# Reading a nanobody interface: a phospholipase from Bowmanella

Target, a phospholipase from Bowmanella (possibly one domain of it): MRALVVSILMLVSYGLHGQEHRLYQSLVFQHNNSELPYRVLFPEHFDPHKRYPLILFLHGAGERGSDNSLQLTHGATLFAEDKVRANYPAIVIFPQAPKAQYWANVKLDRSTQPLTAVFSANPKPTEALAATIALMEEWSARPYVDKTRVYAGGLSMGGMGTLELLYHKPAMFAAALVICGAGDAALTSQYRKGMPVWLFHGEQDQVVSPAYTQTMYEAIRRSGGQAKVTWYPEVGHNSWNPAFAEPDLLAWLFSHTLPAKGAVQEQ

Starting binder, a nanobody numbered sequentially along the chain shown: QVQLVESGGGLVQPRGSLRLSCAASGFTVRSAFMSWYRQAPGKEREMVSTIFPKSGRTNYSDSVKGRFTISRDNAKNTVYLHMNSLKPEDTAVYYCNAHVGGLFPWGQGTQVTVSS

Predicted starting complex, target first:
């Protein structure tokens, strides 16, 4: 009786999440002296003669590790839904940061709740973020990737990493999704002019203060970016759940493109 | 120079009321995300209440919702925490915090003690 009940519960759990996660291929990227495990979802009817959008999604601190699986915990099922794959075919990449690293070059003071973030001037990317940048450069160079529709998103630690990516690679991303993140307002002057960023935050977030999202919203707008913000008054540090349920999320994301390369002519 | 100075702490009886003040200088409170935090002995410093820049929309932790009210006086450049129905577990040092531009100043804190 007990063994059968345990087996049934494990099978049901696997069936609900494992099917959608199994659509993501497991790969490892070698970068200098480090490995970056990542998962990749291809379009349902992948045609290597077409050019597809490329989406990078950065997980939170709790999904760090080396199993190349835990990073799919939040957001991966959205892109794998049948309706989404039919209407928004894309290549989606979920790298996994090691337990010892963050995406953003930030020091976190956890003696406050919510935490206090301390940002470095002119940050160097962490090893994990540097490897992620190199991974995205390699994938964006593939003939089946539309370089004008490369996007970044992330939640919590990954939201912090996404905001720092826009400083390191101001020409790579057509738009970004930032969920319950934090960033350095001083870096926004170096973002691409007109950079579209949609920020999301729970107003009761006791891990990462919503003040960080308000600060970045205002800073991006002052620097000439296109910031949009959605607040969730009754939500804590799980605002990725309602953010992924936003009906216009992917329509908004895919509505943004970079200028085509090669517009500059010899004079 | 950005500064925050809290005042109004003291000893109060259970179910009593108290008003804390946070006077700001070097920036306008209307332009900042203003917060009250508290730190009880042996605990982490926790957010109690927030007020958004411009709109003045407010939020509260579950532990104080319905008992505490944050408010802002733009003419005096001051943020208040109105505390009602005080409990012994509200005993803490209360801190004012601002997010303005890229700066995150803290006040030095004011002690609130609710007798048991």
């Amino acid at each position: 009786m007990r063994a059968l009940v345990v087996s049934i519960l494990m099978l049901v759990s696997y069936g609900l999440h494992g099917q959608e996660h199994r659509l993501y291929q497991s790969l490892v990227f070698q970068h200098n002296n480090s490995e970056l495990p990542y998962r990749v979802l291809f379009p349902e009817h992948f045609d290597p003669h077409k050019r597809y959008p490329l989406i990078l999604f950065l997980h939170g601190a709790g999904e760090r590790g080396s199993d190349n699986s835990l990073q799919l915990t939040h957001g991966a099922t959205l892109f794998a839904e049948d309706k989404v794959r039919a209407n928004y075919p894309a290549i989606v990449i979920f790298p996994q940061a090691p337990k010892a690293q963050y995406w953003a070059n930030v020091k976190l003071d956890r003696s406050t709740q919510p935490l206090t973030a301390v940002f470095s001037a002119n940050p160097k990317p962490t090893e994990a973020l540097a490897a992620t940048i190199a991974l995205m450069e390699e994938w964006s160079a593939r003939p089946y990737v539309d370089k004008t529709r490369v996007y970044a998103g992330g939640l919590s630690m990954g939201g912090m990493g996404t905001l720092e990516l826009l400083y390191h690679k101001p020409a790579m991303f057509a738009a970004a999704l930032v969920i319950c993140g934090a960033g350095d307002a001083a870096l926004t002057s170096q973002y691409r002019k007109g950079m579209p960023v949609w920020l999301f935050h729970g107003e009761q977030d006791q891990v990462v203060s919503p003040a960080y999202t308000q600060t970045m919203y205002e800073a991006i707008r002052r620097s000439g970016g296109q910031a949009k913000v959605t607040w969730y008054p009754e939500v804590g540090h799980n605002s990725w759940n309602p953010a992924f349920a936003e009906p216009d999320l992917l329509a908004w994301l895919f509505s943004h493109t970079l200028p085509a390369k090669g517009a500059v002519q010899e004079q | 120079q950005v500064q925050l100075v809290e005042s109004g702490g003291g000893l109060v009886q259970p179910r009593g009321s108290l008003r804390l003040s946070c006077a700001a200088s070097g920036f306008t409170v209307r332009s900042a995300f203003m917060s009250w935090y508290r730190q009880a002995p042996g605990k982490e410093r926790e957010m109690v209440s927030t007020i958004f820049p411009k709109s003045g929309r407010t939020n509260y932790s579950d532990s104080v919702k319905g008992r505490f009210t944050i408010s802002r006086d733009n003419a005096k450049n001051t943020v208040y925490l109105h505390m009602n129905s005080l409990k012994p577990e509200d005993t803490a040092v209360y801190y004012c915090n601002a997010h303005v531009g890229g700066l995150f100043p803290w006040g030095q804190g004011t002690q609130v003690t609710v007798s048991s």

Nothing here rests on laboratory measurement: every structure, and every effect on binding, is a computed prediction.

## 1. Positions 53, 57 and 59

Problem: The reference, meaning the best design so far, is the starting nanobody. A variant changes three residues in its CDR2 loop: P to N at position 53, R to H at position 57 and N to K at position 59. In the reference, P53 packs against the target's Q214, R57 forms a salt bridge with the target's E203, and N59 hydrogen-bonds to that same E203. Does predicted binding go up, go down or stay flat?

Solution: Down, and by a large margin. The model finds no placement of this variant that it trusts, so there are no new contacts to read. Histidine is mostly uncharged at neutral pH, so a weakened attraction to E203 may contribute, but three mutations arrive together and none can be singled out. The reference stays as it is.

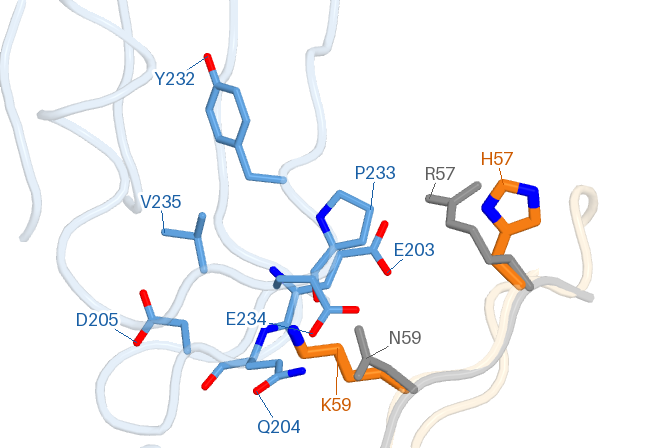
N to K at position 59 and R to H at position 57, laid onto the earlier design's pose, with target residues including E203, Q204 and P233; the old side chains are gray, the new ones orange and the target's residues blue. In every panel, a dashed line is a polar contact in that particular model; the text counts only contacts that most of the models share.

## 2. Position 59

Problem: Now a single mutation in CDR2: N to S at position 59. The asparagine hydrogen-bonds to E203 on the target. Would this leave the binder holding the target any differently from the reference?

Solution: Yes, far more weakly, according to the prediction. The variant has no reliable modelled pose, so whatever S59 might touch is unknown. Serine is still polar but shorter than asparagine, and it may not reach E203 as well. The reference keeps N59.

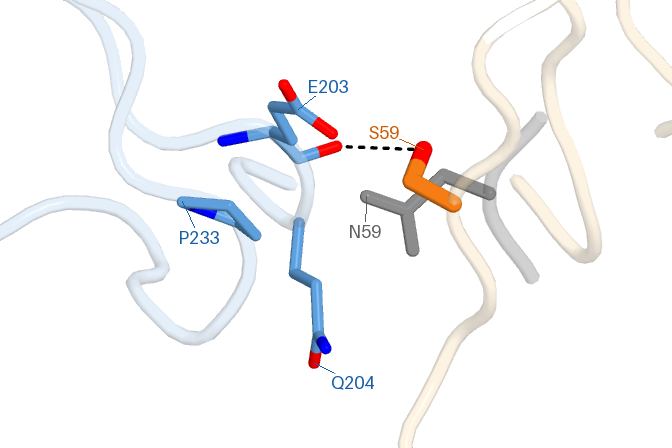
N to S at position 59, shown with E203, Q204 and P233 of the target.

## 3. Position 57

Problem: Another CDR2 variant carries one mutation, R to F at position 57. The arginine it replaces is the partner of the target's E203 in a salt bridge. Would the variant bind the target more weakly than the reference, or more strongly?

Solution: Much more weakly, most likely. Again the model cannot settle on how the variant sits. The probable reason is charge: phenylalanine is neutral and cannot pair with the acidic E203. R57 stays.

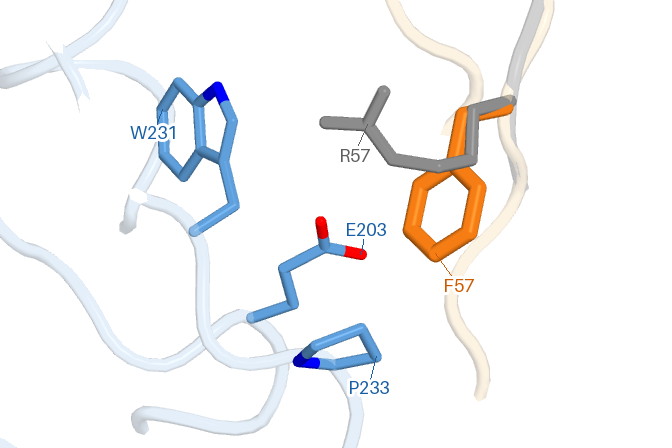
R to F at position 57, laid onto the earlier design's pose, beside E203, W231 and P233 of the target.

## 4. Positions 33, 52 and 59

Problem: This variant combines F to L at position 33 in CDR1 with F to H at position 52 and N to D at position 59, both in CDR2. In the reference, F33 packs against P210, A211 and Q214 of the target, F52 packs against E203 and W231, and N59 hydrogen-bonds to E203. What is the consequence for target engagement?

Solution: Probably much weaker engagement. No dependable pose comes out of the modelling. One plausible factor is that D59 would put a negative charge near the negative E203, but the three mutations cannot be separated here. The reference is unchanged.

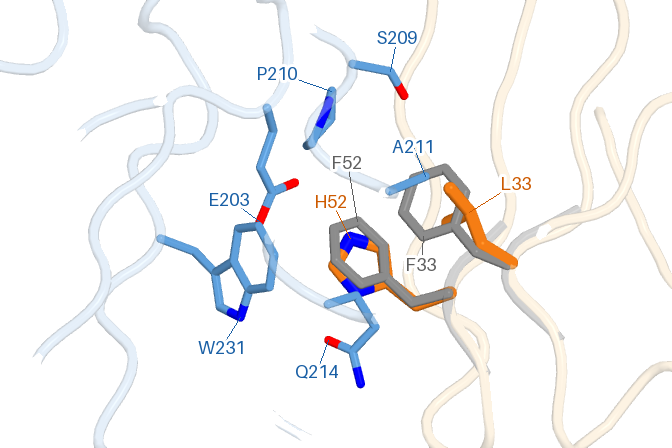
F to L at position 33 and F to H at position 52, laid onto the earlier design's pose, with E203, S209, P210, A211, Q214 and W231 of the target.

## 5. Position 57 again

Problem: Position 57 changes once more, this time R to W. The arginine's contact is still the salt bridge with the target's E203, while tryptophan offers a large aromatic surface. Up, down or flat?

Solution: Down, with a large predicted loss. The variant's placement on the target is too uncertain to interpret. As with phenylalanine, the positive charge is gone, and the added aromatic bulk does not appear to make up for it. R57 is retained.

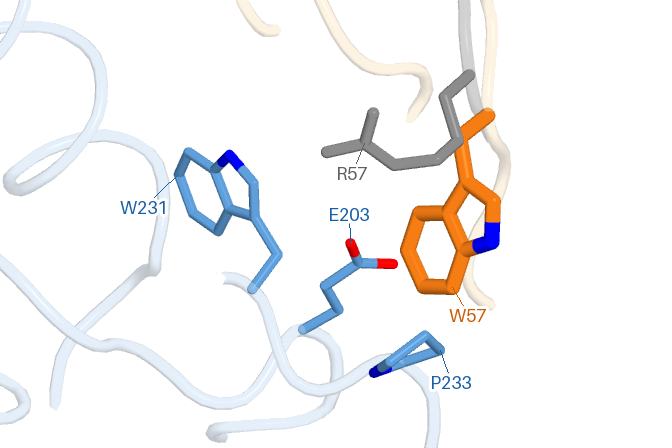
R to W at position 57, with E203, W231 and P233 of the target.

## 6. Position 33

Problem: Here F to L at position 33 in CDR1 is tested alone. The phenylalanine packs against P210, A211 and Q214 of the target. Leucine is also greasy, but smaller and not aromatic. Does the variant engage the target any differently from the reference?

Solution: Yes, far more weakly in the prediction. There is once more no trustworthy pose, so the lost contacts cannot be traced one by one. The likely reason is that leucine lacks the broad, flat ring that covers this patch. F33 remains in the reference.

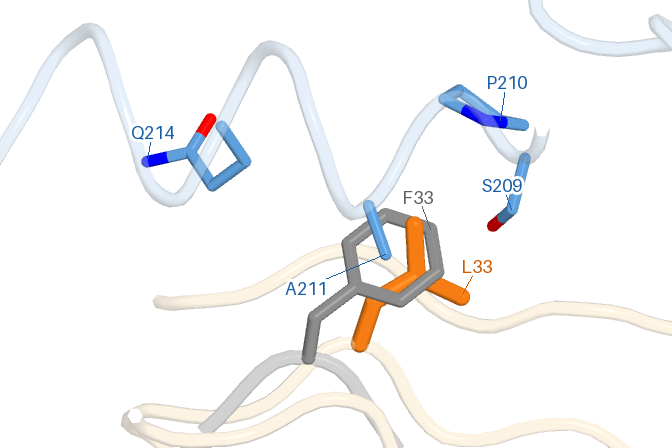
F to L at position 33, with S209, P210, A211 and Q214 of the target.

## 7. Positions 54 and 102

Problem: This variant pairs K to R at position 54 in CDR2 with G to S at position 102 in CDR3. In the reference, K54 makes no lasting contact with the target, and G102 only grazes A185. Is the variant a weaker binder than the reference, or a stronger one?

Solution: Stronger, most likely, by a clear step. R54 now forms a salt bridge with the target's E218, although the target's R222, of like charge, is also close. S102 makes light contact with D184, A185 and A186. Elsewhere, M47 gains a hydrogen bond from its backbone to Q206 and packs against P210, and F52 adds contact with Q214. The new salt bridge is a reasonable candidate for the gain, but the two mutations are not tested apart. Both carry forward into the new reference.

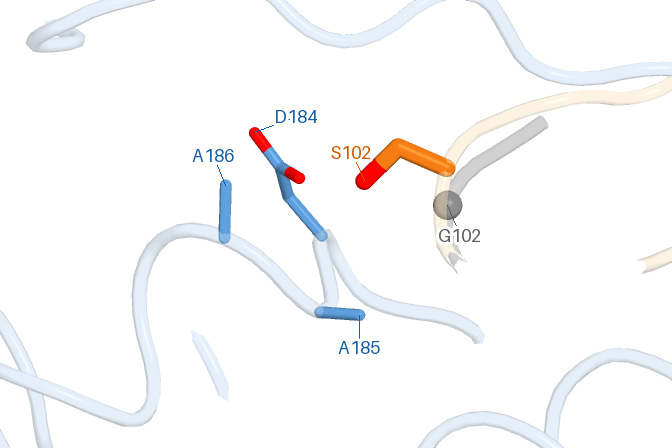
G to S at position 102, with D184, A185 and A186 of the target.

## 8. Positions 52, 56 and 104

Problem: Three mutations are added to the new reference: F to M at position 52 and G to D at position 56, both in CDR2, and F to Q at position 104 in CDR3. F52 packs against E203, Q214 and W231 of the target, G56 has no stable contact, and F104 lightly brushes A117 and Y212. What should happen to target engagement?

Solution: Probably stronger engagement, again a clear step. M52 keeps E203 and W231 but loses Q214, and D56 still has no steady partner. Q104 hydrogen-bonds to the backbone of A117 and to Y212, and packs against Y212. R45 gains a backbone-to-backbone hydrogen bond with S111, while M47 loses its contacts with Q206 and P210, and N59 loses a hydrogen bond to the backbone of P233. Q104's polar side chain may help, since phenylalanine's cannot form such bonds, but the credit stays shared. All three mutations carry forward.

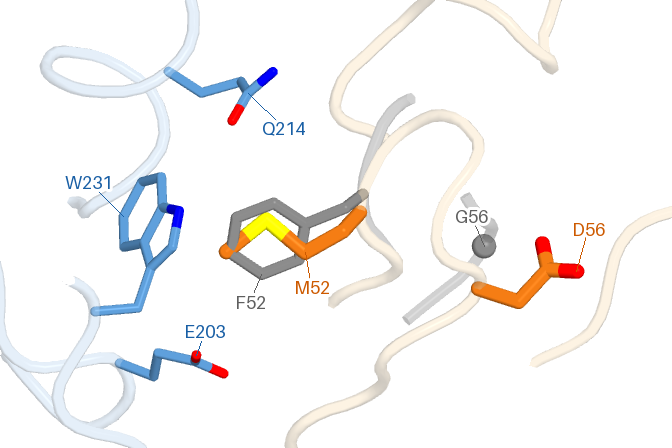
F to M at position 52 and G to D at position 56, with E203, Q214 and W231 of the target.

## 9. Position 102

Problem: One mutation in CDR3: S to W at position 102. In the current reference, the serine hydrogen-bonds to the target's D184 and to the backbone of A186. Up, down or flat?

Solution: Down, and far down, in the prediction. W102 packs against A186, but both of the serine's hydrogen bonds are gone. Tryptophan is much larger, and its bulk probably suits this spot poorly. S102 stays.

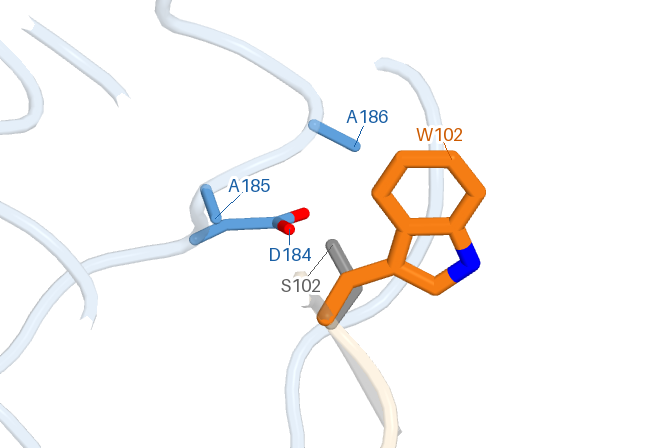
S to W at position 102, with D184, A185 and A186 of the target.

## 10. Positions 57 and 101

Problem: This variant joins R to L at position 57 in CDR2 with G to T at position 101 in CDR3. R57 holds its salt bridge with the target's E203 and also packs against W231, while G101 has only marginal contact with A185 and T215. Would binding differ from the reference?

Solution: Yes, it is expected to be much weaker. The model offers no pose worth interpreting. Leucine cannot replace arginine's charge opposite E203, which fits the earlier results at this position, though the part played by T101 remains unknown. The reference keeps R57 and G101.

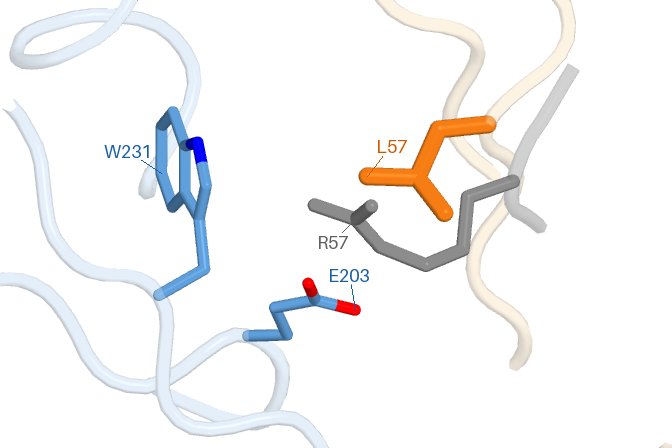
R to L at position 57, with E203 and W231 of the target.

## 11. Position 52

Problem: A single CDR2 mutation, M to F at position 52, puts back the residue found in the starting design. M52 packs against E203 and W231 of the target. Is the variant weaker than the reference, or stronger?

Solution: Stronger, most likely, by a clear margin. F52 packs against the same two residues, so the contact list does not explain the gain. An aromatic ring may simply suit the neighbouring W231 better than methionine's flexible chain. F52 joins the reference, beside R54, D56, S102 and Q104.

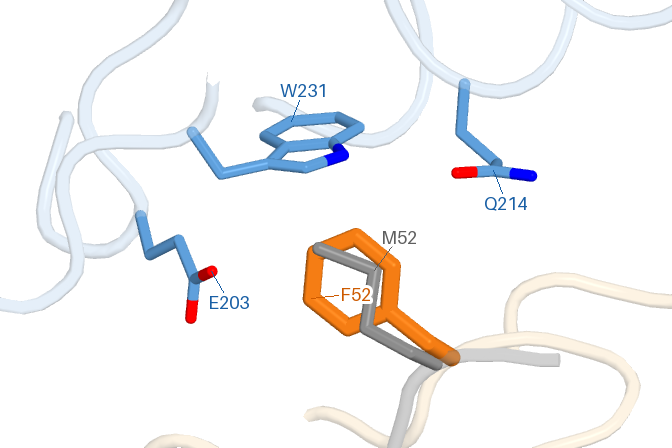
M to F at position 52, with E203, Q214 and W231 of the target.

## 12. Positions 33 and 102

Problem: The variant combines F to S at position 33 in CDR1 with S to D at position 102 in CDR3. F33 packs against P210, A211 and Q214 of the target, and S102 lightly touches D184, A185 and A186. What follows for target engagement?

Solution: Probably much weaker engagement. S33 keeps only A211. D102 packs against A186 but lies close to D184, which carries the same charge. F52 leaves E203 and W231 for P210, R57 gains a hydrogen bond to Q214, and N59 trades its bond to E203's side chain for one to E203's backbone. Losing the aromatic bulk at 33 and placing like charges together at 102 may both hurt; this variant cannot apportion the blame. The reference stands.

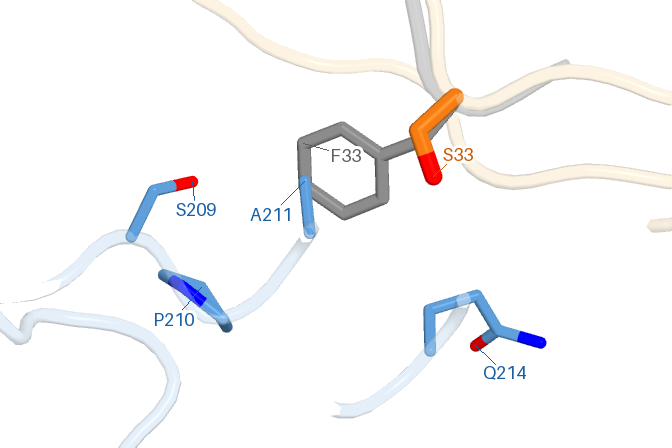
F to S at position 33, with S209, P210, A211 and Q214 of the target.

## 13. Positions 54 and 59

Problem: Two CDR2 mutations come together: R to K at position 54 and N to A at position 59. R54 forms a salt bridge with the target's E218. N59 hydrogen-bonds to E203 and Q204 and packs against E203. Up, down or flat?

Solution: Down, by a large predicted margin. K54 loses the salt bridge and is left near the like-charged R222, while A59 has only faint contact with E203 and Q204. S102 gains hydrogen bonds to D184 and to the backbone of A186, evidently not enough to compensate. Alanine's side chain cannot hydrogen-bond, a likely part of the loss, but the two mutations remain entangled. Neither is kept.

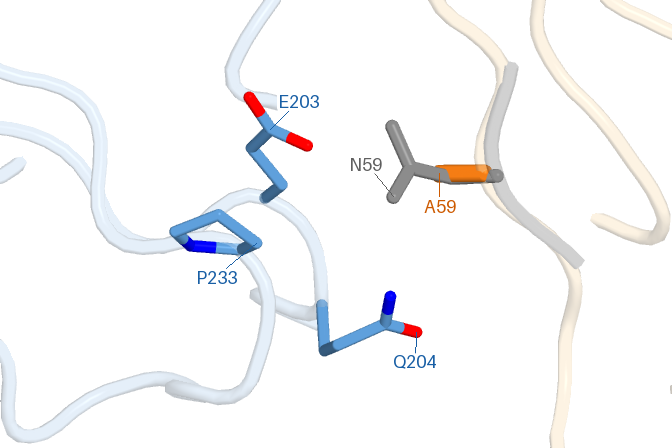
N to A at position 59, with E203, Q204 and P233 of the target.

## 14. Positions 54 and 102

Problem: This variant changes R to N at position 54 in CDR2 and S to L at position 102 in CDR3. The arginine is in a salt bridge with the target's E218, and the serine rests lightly against D184, A185 and A186. Does binding differ from the reference?

Solution: Yes, it is predicted to be far weaker. N54 has no lasting contact with the target. L102 packs against A185 and A186, and N59 loses its hydrogen bond to Q204. Uncharged asparagine cannot form the salt bridge, which probably matters, but the share due to L102 is unresolved. The reference is unchanged.

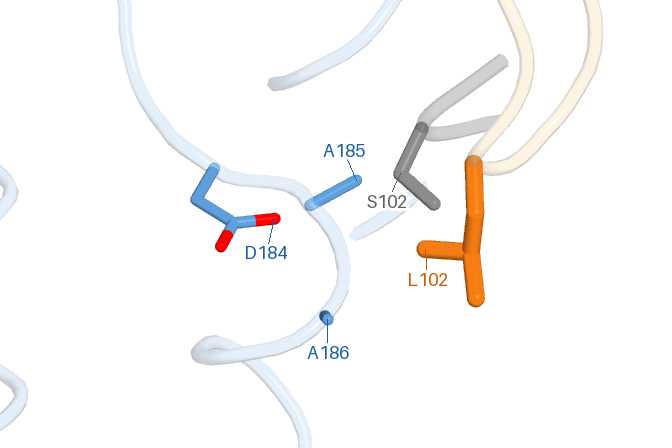
S to L at position 102, with D184, A185 and A186 of the target.

## The best design

The overall best is the reference set by variant 11. It differs from the start by K to R at position 54, G to D at position 56, G to S at position 102 and F to Q at position 104, and is predicted to bind far more strongly.

Final binder: QVQLVESGGGLVQPRGSLRLSCAASGFTVRSAFMSWYRQAPGKEREMVSTIFPRSDRTNYSDSVKGRFTISRDNAKNTVYLHMNSLKPEDTAVYYCNAHVGSLQPWGQGTQVTVSS

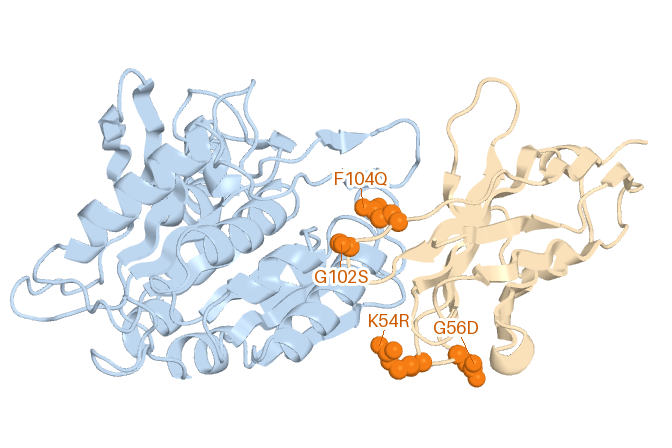
The whole final complex, with the target in pale blue, the binder in pale orange and the side chains that differ from the start as orange spheres.

## What this target wants from a binder

The predictions favor a CDR2 loop that meets the target's acidic residues with the right partners. Position 57 calls for arginine opposite E203: phenylalanine and tryptophan each fail alone, and histidine and leucine fail in combinations. Position 59 favors asparagine; serine fails alone, while lysine, aspartate and alanine fail only alongside other changes. Arginine at 54, facing E218, looks useful, though it is never tested by itself.

Aromatic rings are favored at 33, against P210, A211 and Q214, and at 52, near W231. Leucine alone is too little at 33, and phenylalanine outdoes methionine at 52.

In CDR3, position 102 seems to want something small and uncharged near D184. Tryptophan alone is predicted to be costly there, and aspartate and leucine appear only in losing pairs. Glutamine at 104 gains polar contacts with A117 and Y212, but its benefit, like that of aspartate at 56, is not isolated. Changes at 53 and 101 are seen only in losing combinations, so those positions remain open questions.